# Fitting a minibinder to a DUF86 protein

How can a small protein cover greasy side chains while also satisfying the polar and charged groups around them? That is the problem posed by this site on a DUF86 domain-containing protein from Gammaproteobacteria, a mostly helical surface where leucine, isoleucine and tyrosine lie among histidine, glutamate, lysine and arginine.

Target sequence: MKYHETAGLQLYLTEATKHKQDYCQQLDELRAELAQGELRRRDYLAIERLLQILTELSIGLAKHCLKKCQQQAAADAYQTFAQLHLHGLITADELVQWRQIIGMRNGLVHDYLNIDINIVRSIVAQGRYHVLAAFCDKAIEFLRR

Starting minibinder, 92 residues: SLPVSEEEINALVEDPEALQEFWEELLDGFTSADEVREALEEVIEISGEKVMFMMGGQLYELLDDIKEAKSFEEAKQAVLDRFREIVAERRQ

Modelled complex:
């Protein structure tokens, strides 16, 4: 085996799988509640946290995927996904989505209190967070090969 | 055991710059790679969920680097290098 799966990587993948499933289930429950009526402000704060967590998990998994592909890290989160596209792990359309996701994440880091609640509501109502979960699943599957 | 509470560890992992400063001070008190490894394992055990999310798996990679280190100085340098990367990525 040319790629060494270490104890640290195996633990990371196990925990990533477990938490991705848990956070997606929480978002699915909040989506169902939103379909029945207005959510409370605290629910929107929970949604923001869950989306942030899934985004950071996706970026971390992407970095591991890129290290498997080429051994060299990219300069930043967006470049990580751009280089994964060059390796064929994600499509050009997916990369456009990741540019938007990373842009939103960078805004959260710097402009934490300026998140438009209507954007958060739309992400949950439309199930757009599943883009994050789908990538996590793809990345975990790729890393276990 | 670490010189701070579990609640303090959970707070530190959400602030990579504060965690970096904590590690720099902690390393001054160590003399062996085993001490570095044991301390990192304790942080991961206490805050594994937050470590995974806030640092993108960087501490899991650091754990592997420390386990492969052949001396305390290699383990210490691995920690310093990794936190420089973690903090730099948060600024981008």
């Amino acid at each position: 085996m040319k790629y060494h799966e270490t104890a640290g990587l195996q633990l990371y993948l196990t925990e990533a799988t477990k938490h991705k499933q848990d956070y997606c289930q929480q978002l699915d429950e909040l989506r169902a509640e939103l379909a029945q009526g207005e959510l409370r402000r605290r629910d929107y704060l929970a949604i923001e946290r869950l989306l942030q967590i899934l985004t950071e998990l996706s970026i971390g998994l992407a970095k591991h995927c890129l290290k498997k592909c080429q051994q060299q890290a990219a300069a930043d989160a967006y470049q990580t996904f751009a280089q994964l596209h060059l390796h064929g792990l994600i499509t050009a359309d997916e990369l456009v989505q990741w540019r938007q996701i990373i842009g939103m994440r960078n805004g959260l880091v710097h402009d934490y209190l300026n998140i438009d609640i209507n954007i958060v509501r739309s992400i949950v109502a439309q199930g757009r967070y599943h883009v994050l979960a789908a990538f996590c699943d793809k990345a975990i599957e790729f890393l276990r090969r | 055991s670490l010189p701070v509470s579990e609640e303090e560890i959970n707070a530190l992992v959400e602030d990579p710059e504060a965690l970096q400063e904590f590690w720099e001070e902690l390393l001054d008190g160590f003399t062996s790679a085993d001490e570095v490894r044991e301390a990192l394992e304790e942080v991961i055990e206490i805050s594994g969920e937050k470590v995974m999310f806030m640092m993108g798996g960087q501490l899991y990679e650091l754990l592997d680097d420390i386990k492969e280190a052949k001396s305390f100085e290699e383990a210490k340098q691995a920690v310093l290098d990794r936190f420089r990367e973690i903090v730099a990525e948060r600024r981008q």

Nothing here is measured in a laboratory: the structures and the effects on binding all come from a model. The starting design is the first lead, although the model cannot place it reliably on the target. Each mutant is made from the current lead and compared with it.

## G57L

What happens when a glycine in a binder loop becomes leucine?

Prediction: G57L leaves computed binding about the same. Leucine adds a hydrophobic side chain and restricts the backbone, but neither version settles into a dependable position on the target, so there are no contacts to compare. The starting design remains the current lead.

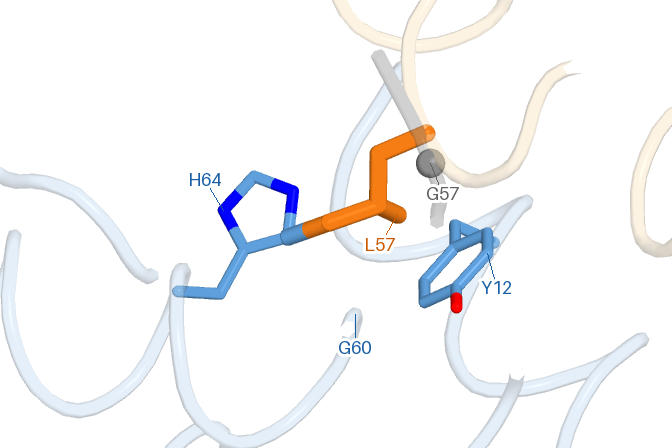
Binder G57L with target Y12, G60 and H64; close-ups show the old side chain in gray, the new one in orange and target residues in blue. Here and below, any dashes link polar atoms that lie close in one sampled model; some don't hold up in repeat predictions, and the text doesn't count them.

## F53L/Y60H

How does the binder fare with smaller replacements for aromatic residues in helices 3 and 4?

Prediction: F53L/Y60H is expected to hurt. Placement is uncertain both before and after, so contacts cannot explain the loss, and the effects of the two mutations cannot be separated. Neither is kept.

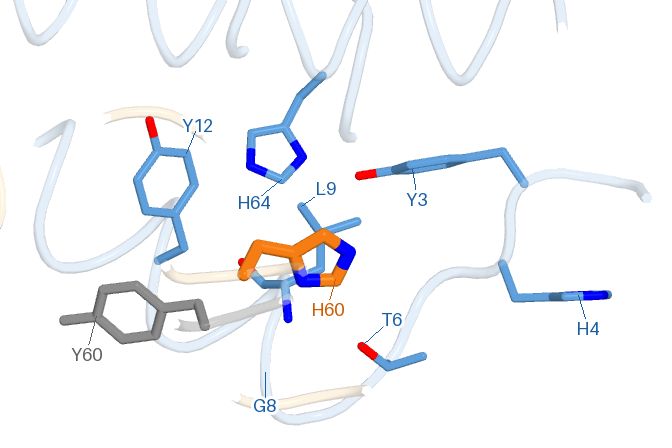
Binder Y60H with target residues including G8, L9, Y12 and H64.

## F53Y

What does adding a hydroxyl to binder F53, in helix 3, do?

Prediction: F53Y is a predicted gain. The binder now takes a defined position, with its Y53 against target I53. Tyrosine keeps the aromatic ring and adds a hydrogen-bonding tip, which plausibly suits a hydrophobic spot with polar neighbors. This mutant becomes the current lead.

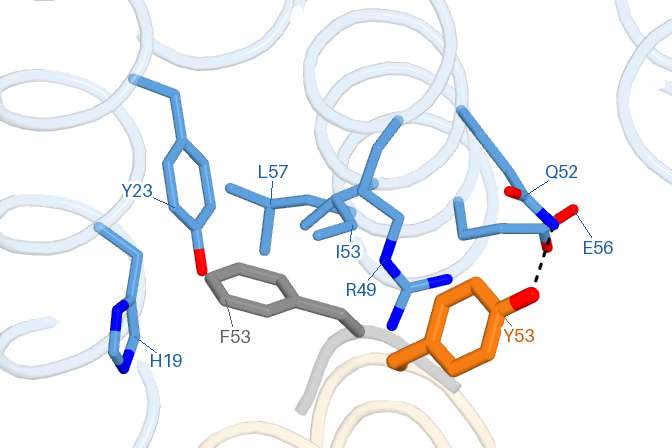
Binder F53Y with target residues including R49, I53, E56 and L57.

## Y60R

How does arginine compare with tyrosine at position 60 of binder helix 4?

Prediction: With Y60R, computed binding goes down sharply. Binder Y60 lies against target G8, L11 and Y12, whereas the mutant has no reliable placement. A flexible, charged side chain is probably a poor substitute for a flat ring on this largely nonpolar patch. Tyrosine stays.

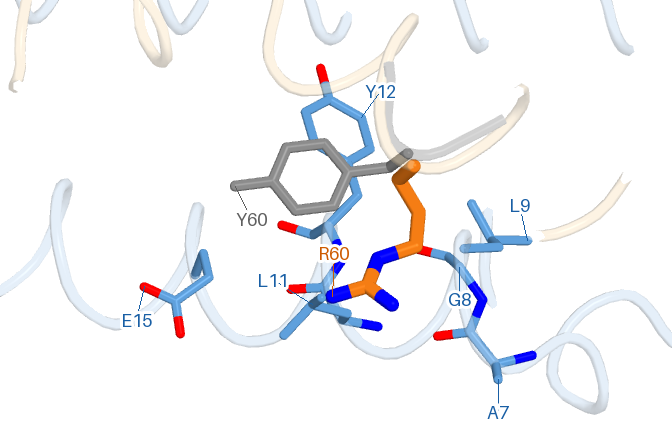
Binder Y60R, overlaid on the current lead's pose, with target residues including G8, L11 and Y12.

## Y60W

What if the same binder position carries a larger aromatic group?

Prediction: The Y60W mutant is less likely to bind, by the model, though the loss is smaller than with arginine. The tyrosine's packing against target G8, L11 and Y12 gives way to an uncertain complex. Aromatic character alone seems insufficient, and ring size or the hydroxyl may matter too. The current lead stands.

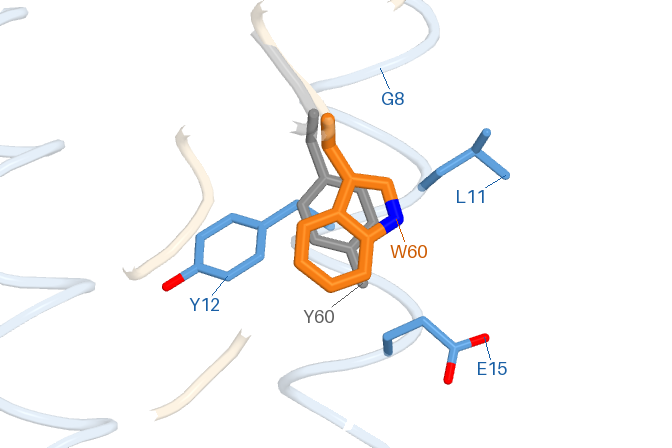
Binder Y60W with target G8, L11, Y12 and E15.

## E49Q/Y60L

What follows from neutralizing binder E49, in helix 3, while putting leucine at position 60?

Prediction: E49Q/Y60L is a large predicted loss. In the current lead, E49 rests on target H19 and hydrogen-bonds to target Y23, while Y60 covers target G8, L11 and Y12. The mutant cannot be positioned with confidence. Losing the charge, the ring or both could be responsible, and both mutations are dropped.

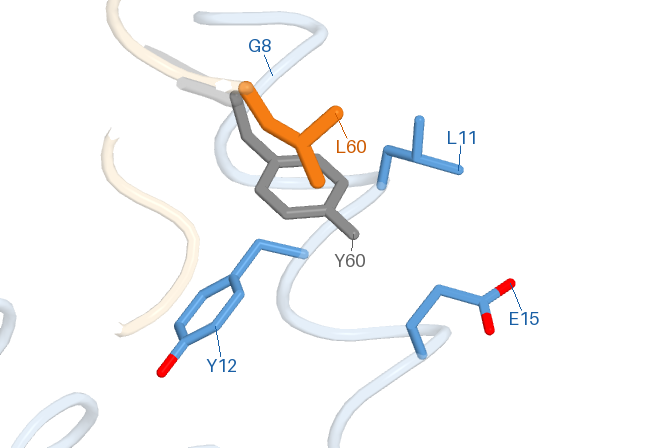
Binder Y60L with target G8, L11, Y12 and E15.

## R82G/E89K

What is the effect of removing one charge and reversing another in binder helix 5?

Prediction: R82G/E89K is expected to hurt badly, and it leaves the binder's position unresolved. R82G removes a positive charge near target K67, but glycine also tends to weaken helices. E89K turns the salt-bridge partner of target K63 into a like charge. Either cost might outweigh the relief near target K67. Neither mutation is kept.

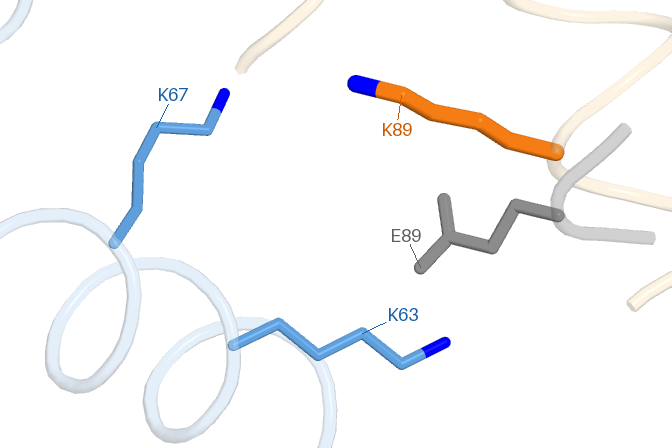
Binder E89K with target K63 and K67.

## M54Q/R82K

How does the binder respond to glutamine at position 54 in helix 3 and lysine at position 82 in helix 5?

Prediction: With M54Q/R82K, computed binding goes up. The contacts do not show why. Position 54 has no consistent target partner in either form, and K82, like R82, holds a positive charge near target K67. Binder M52 even loses its packing against target H19, as does binder Y60 against target G8. Both mutations enter the current lead.

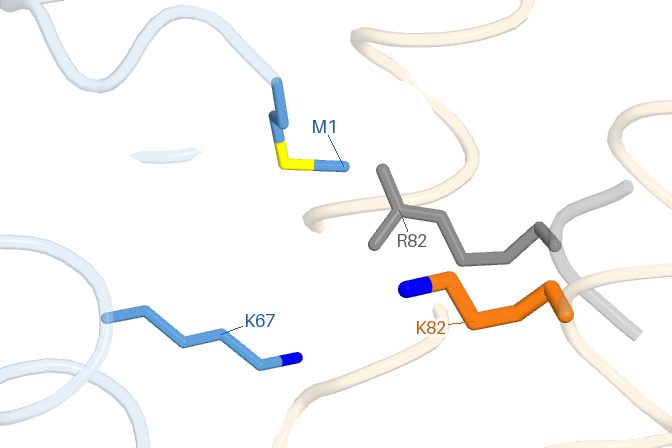
Binder R82K with target M1 and K67.

## E49N/E89K

What happens when binder glutamates in helices 3 and 5 become asparagine and lysine?

Prediction: The E49N/E89K mutant is far less likely to bind, by the model, and has no trustworthy bound arrangement. Asparagine is neutral and may be too short to reach target H19 and Y23 as E49 does. Lysine may repel target K63, with which E89 forms a salt bridge. The loss cannot be assigned to either alone, and both glutamates stay.

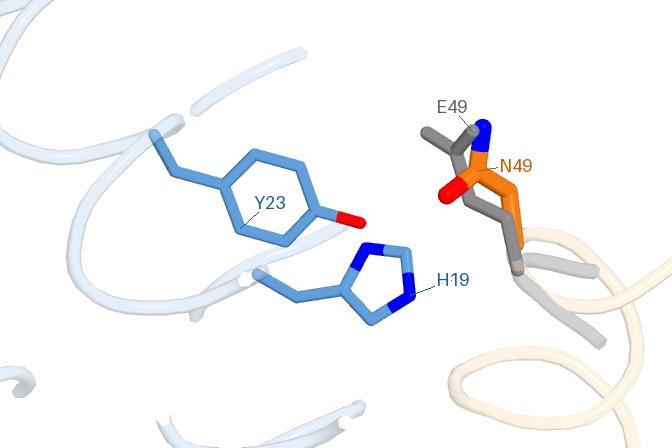
Binder E49N with target H19 and Y23.

## E49P/K50L

What do proline and leucine do side by side in binder helix 3?

Prediction: E49P/K50L is a predicted loss. Position 49 trades target H19 and Y23 for target I53, and L50 meets target R49, Q52 and I53, where K50 has no lasting contact. The binder shifts: its Y53 gains packing with target Y12 and hydrogen bonds to target H19 and the E15 backbone, while its M52 leaves target Y12, E15 and A16. The new contacts apparently do not repay those given up, so the current lead is unchanged.

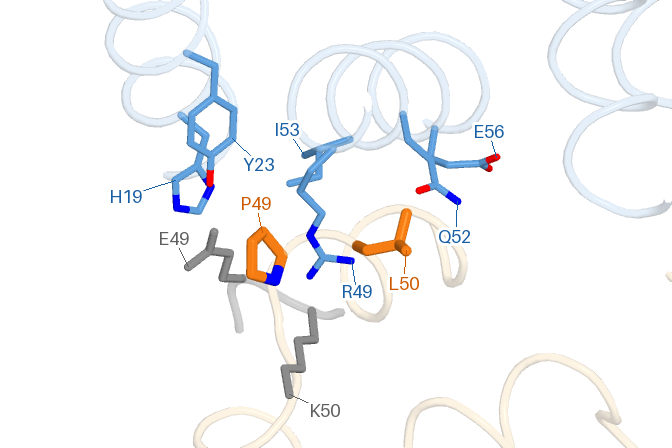
Binder E49P/K50L with target residues including H19, Y23, R49, Q52 and I53.

## M52L

How does branched leucine compare with flexible methionine at position 52 of binder helix 3?

Prediction: M52L is expected to help. Methionine touches target Y12, E15, A16 and L57, while leucine sits against target Y12, E15 and H19. Nearby, binder E49 gains a hydrogen bond to target H19 and packing against target Y23. The more compact side chain may let this stretch of helix seat better. L52 is carried forward.

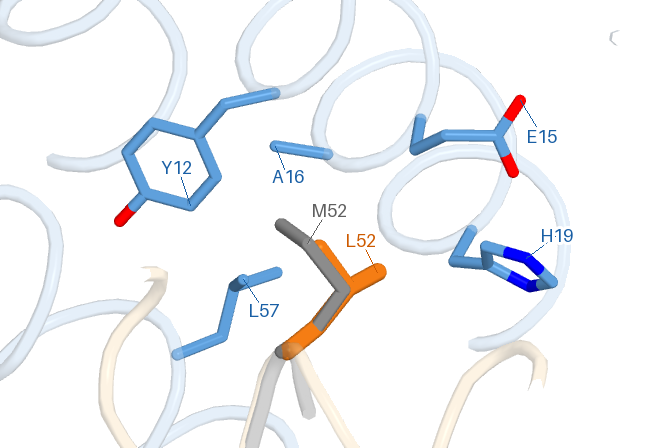
Binder M52L with target Y12, E15, A16, H19 and L57.

## Y53L

What if the neighboring binder tyrosine also becomes leucine?

Prediction: Y53L brings a large predicted loss. Leucine still reaches target I53 but cannot make the hydrogen bond that Y53 forms with target R49. Binder E49 loses its hydrogen bond to target H19 and its packing with target Y23, and the salt bridge from E89 to target K63 disappears. New contacts from binder L52 to target A16 and L57, and from binder E61 to target H64, do not compensate. The hydroxyl-bearing ring may help orient the whole interface, and it stays.

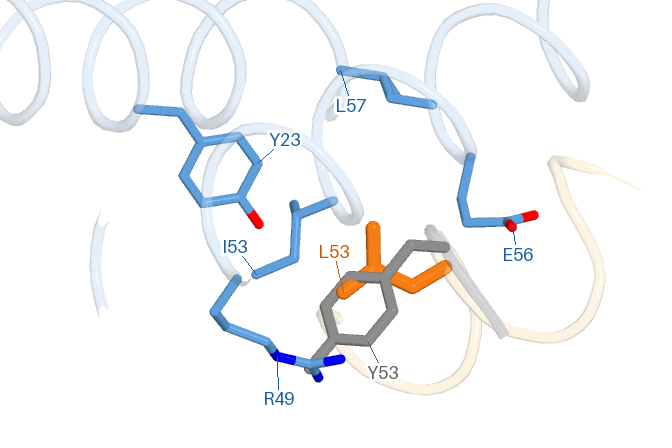
Binder Y53L with target Y23, R49, I53, E56 and L57.

## E49F/L52Y

How do aromatic rings fare at binder positions 49 and 52?

Prediction: Computed binding falls steeply with E49F/L52Y, and no clear complex emerges. Phenylalanine cannot reproduce the hydrogen bonds from E49 to target H19 and Y23. Tyrosine may be too bulky for the space L52 fills beside target Y12, E15 and H19. Either could explain the result, and neither is adopted.

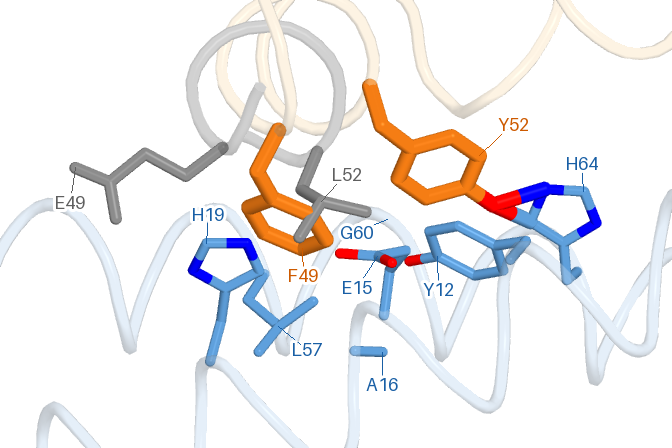
Binder E49F/L52Y with target residues including Y12, E15, A16 and H19.

## Q20M/L52P

What comes of methionine in binder helix 2 together with proline in helix 3?

Prediction: Q20M/L52P is expected to hurt greatly, with the binder's placement becoming uncertain. Q20 has no regular contact with the target, whereas L52 lies against target Y12, E15 and H19. Proline, which can distort a helix, is the likelier cause, but it is not tested alone. The current lead stands.

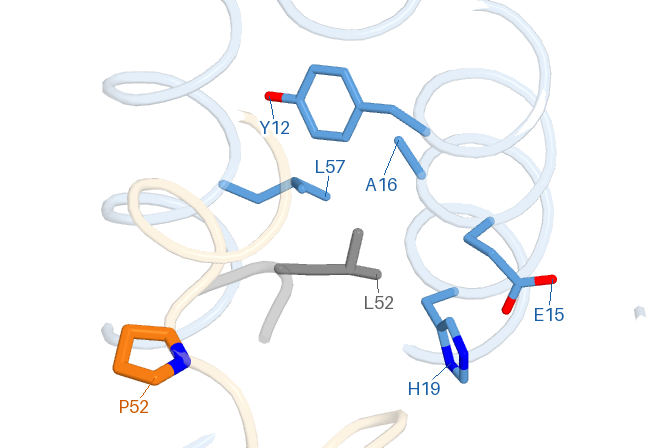
Binder L52P, overlaid on the current lead's pose, with target Y12, E15, A16, H19 and L57.

## I44L/K67M

What happens when an isoleucine in binder helix 3 becomes leucine and a lysine in helix 4 becomes methionine?

Prediction: The I44L/K67M mutant is more likely to bind, by the model. Position 44 gives up its contact with target Y3. Binder K67 only grazes target E5, whereas M67 rests on target A7. Packing also appears between binder L52 and target A16, binder Y53 and target E56, and binder L63 and target G8. Hydrogen bonds from binder E49, Y53 and Q92 to target H19, R49 and K63, respectively, are lost. Broader packing may outweigh those bonds, though neither mutation can claim sole credit. Both join the current lead.

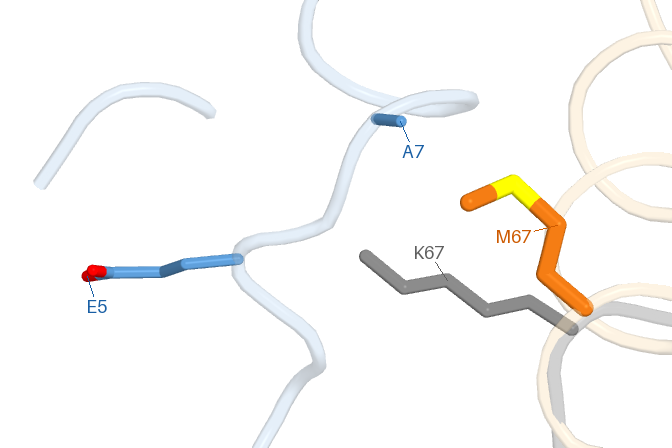
Binder K67M with target E5 and A7.

## Q54Y/G57Q

What do larger side chains do at binder position 54 and in the loop after helix 3?

Prediction: Q54Y/G57Q produces a large predicted loss. Binder Q54 only brushes target R49, G57 lightly meets target Y12 and H64, and the mutant lacks a dependable placement. Crowding is possible, but these faint contacts explain little, and G57L makes no clear difference in the poorly placed starting design. Both mutations are set aside.

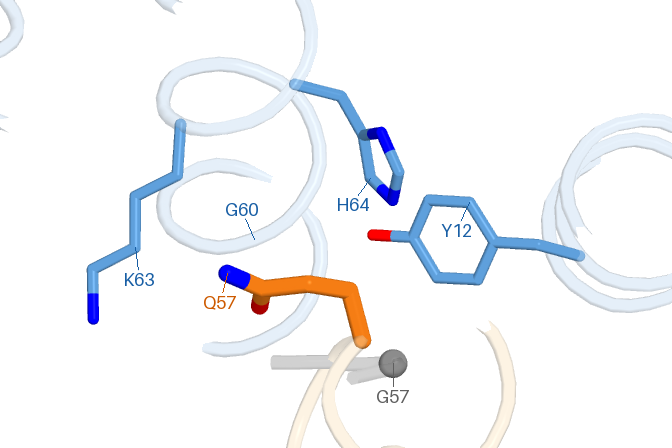
Binder G57Q with target Y12, G60, K63 and H64.

## Q54K/Y60L

How does lysine at binder position 54 combine with leucine at position 60?

Prediction: With Q54K/Y60L, computed binding drops a long way, and the model finds no convincing arrangement. The ring that now covers target L11, Y12 and E15 is gone, and a positive charge is added near target R49. The result fits the other losses at position 60, although repulsion could contribute. The current lead is retained.

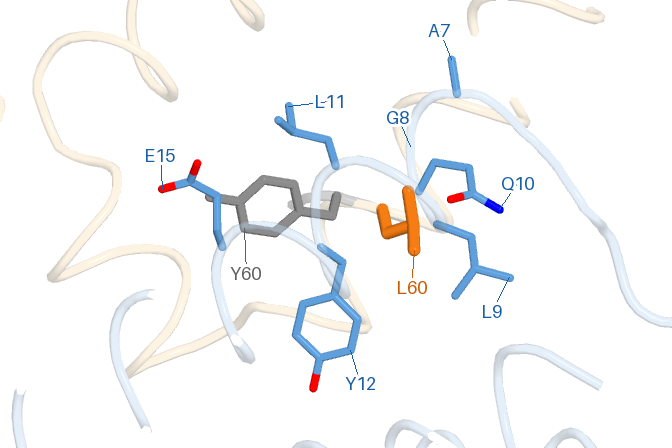
Binder Y60L, overlaid on the current lead's pose, with target residues including L11, Y12 and E15.

## L52V/L63H

What if binder leucines in helices 3 and 4 become valine and histidine?

Prediction: L52V/L63H makes the design much less likely to bind, by the model. V52 keeps target Y12, A16 and H19 but loses E15, and H63 does not hold the contact L63 makes with target G8. Binder D64 loses packing with target T6 and a hydrogen bond to the target A7 backbone, and binder M67 also leaves that alanine. Binder Y53 and Y60 regain contacts with target R49 and G8, respectively, but the hold of helix 4 seems looser overall. Both leucines stay.

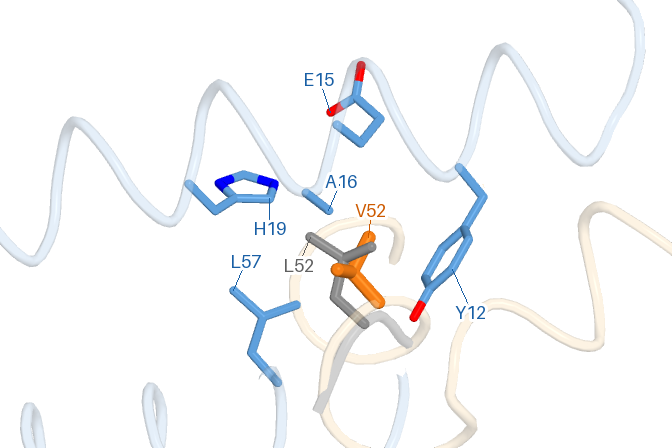
Binder L52V with target Y12, E15, A16, H19 and L57.

## D64M

How does methionine compare with aspartate at position 64 of binder helix 4?

Prediction: D64M is expected to hurt severely. D64 nestles against target T6 and G8, hydrogen-bonding to T6 and to the backbone of target A7, G8 and L9. It appears to cap the start of a target helix, where backbone NH groups need partners. Methionine cannot supply that network, and the mutant has no well-defined position. Aspartate stays.

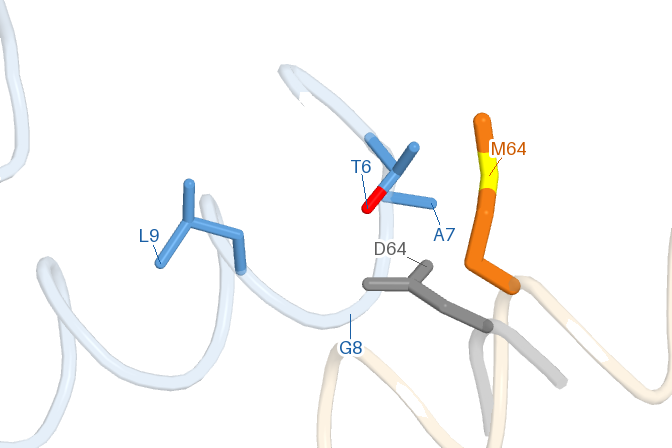
Binder D64M, overlaid on the current lead's pose, with target T6, A7, G8 and L9.

## The resulting design

The best design overall is the lead produced by I44L/K67M, which differs from the start by I44L/M52L/F53Y/M54Q/K67M/R82K. Its predicted binding is far better than that of the start, and its interface is modelled with confidence.

Final sequence: SLPVSEEEINALVEDPEALQEFWEELLDGFTSADEVREALEEVLEISGEKVLYQMGGQLYELLDDIMEAKSFEEAKQAVLDKFREIVAERRQ

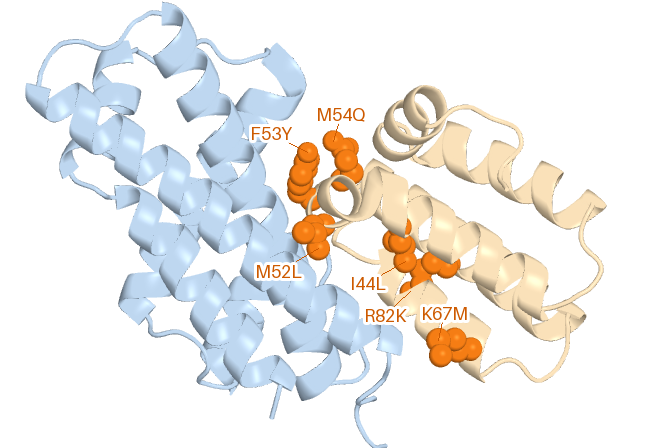
The whole final complex, with the target in pale blue, the binder in pale orange and side chains that differ from the start as orange spheres.

## What this target wants from a binder

On binder helix 3, the predictions favor leucine at 52, against target Y12, E15, A16 and H19, and tyrosine at 53, against target I53 and E56. Single mutations support both choices. Glutamate at 49 meets target H19 and hydrogen-bonds to target Y23, although its replacements are seen only in double mutants.

On binder helix 4, they favor tyrosine at 60, over target L11, Y12 and E15, and aspartate at 64, accepting hydrogen bonds at the start of the target helix. Hydrophobic binder L63 and M67 cover target G8 and A7, with their individual contributions less certain.

Around this core, the modelled interface pairs binder acids with target lysines: E61 and E85 with target K67, and E89 with target K63. Binder E61 and the backbone of binder G56 also hydrogen-bond to target H64.

The predictions argue against arginine or tryptophan at binder position 60, leucine at 53 and methionine at 64. More tentatively, because the evidence comes from paired mutations, they disfavor replacing E49, reversing the charge at 89, putting valine or tyrosine at 52, and introducing proline into helix 3.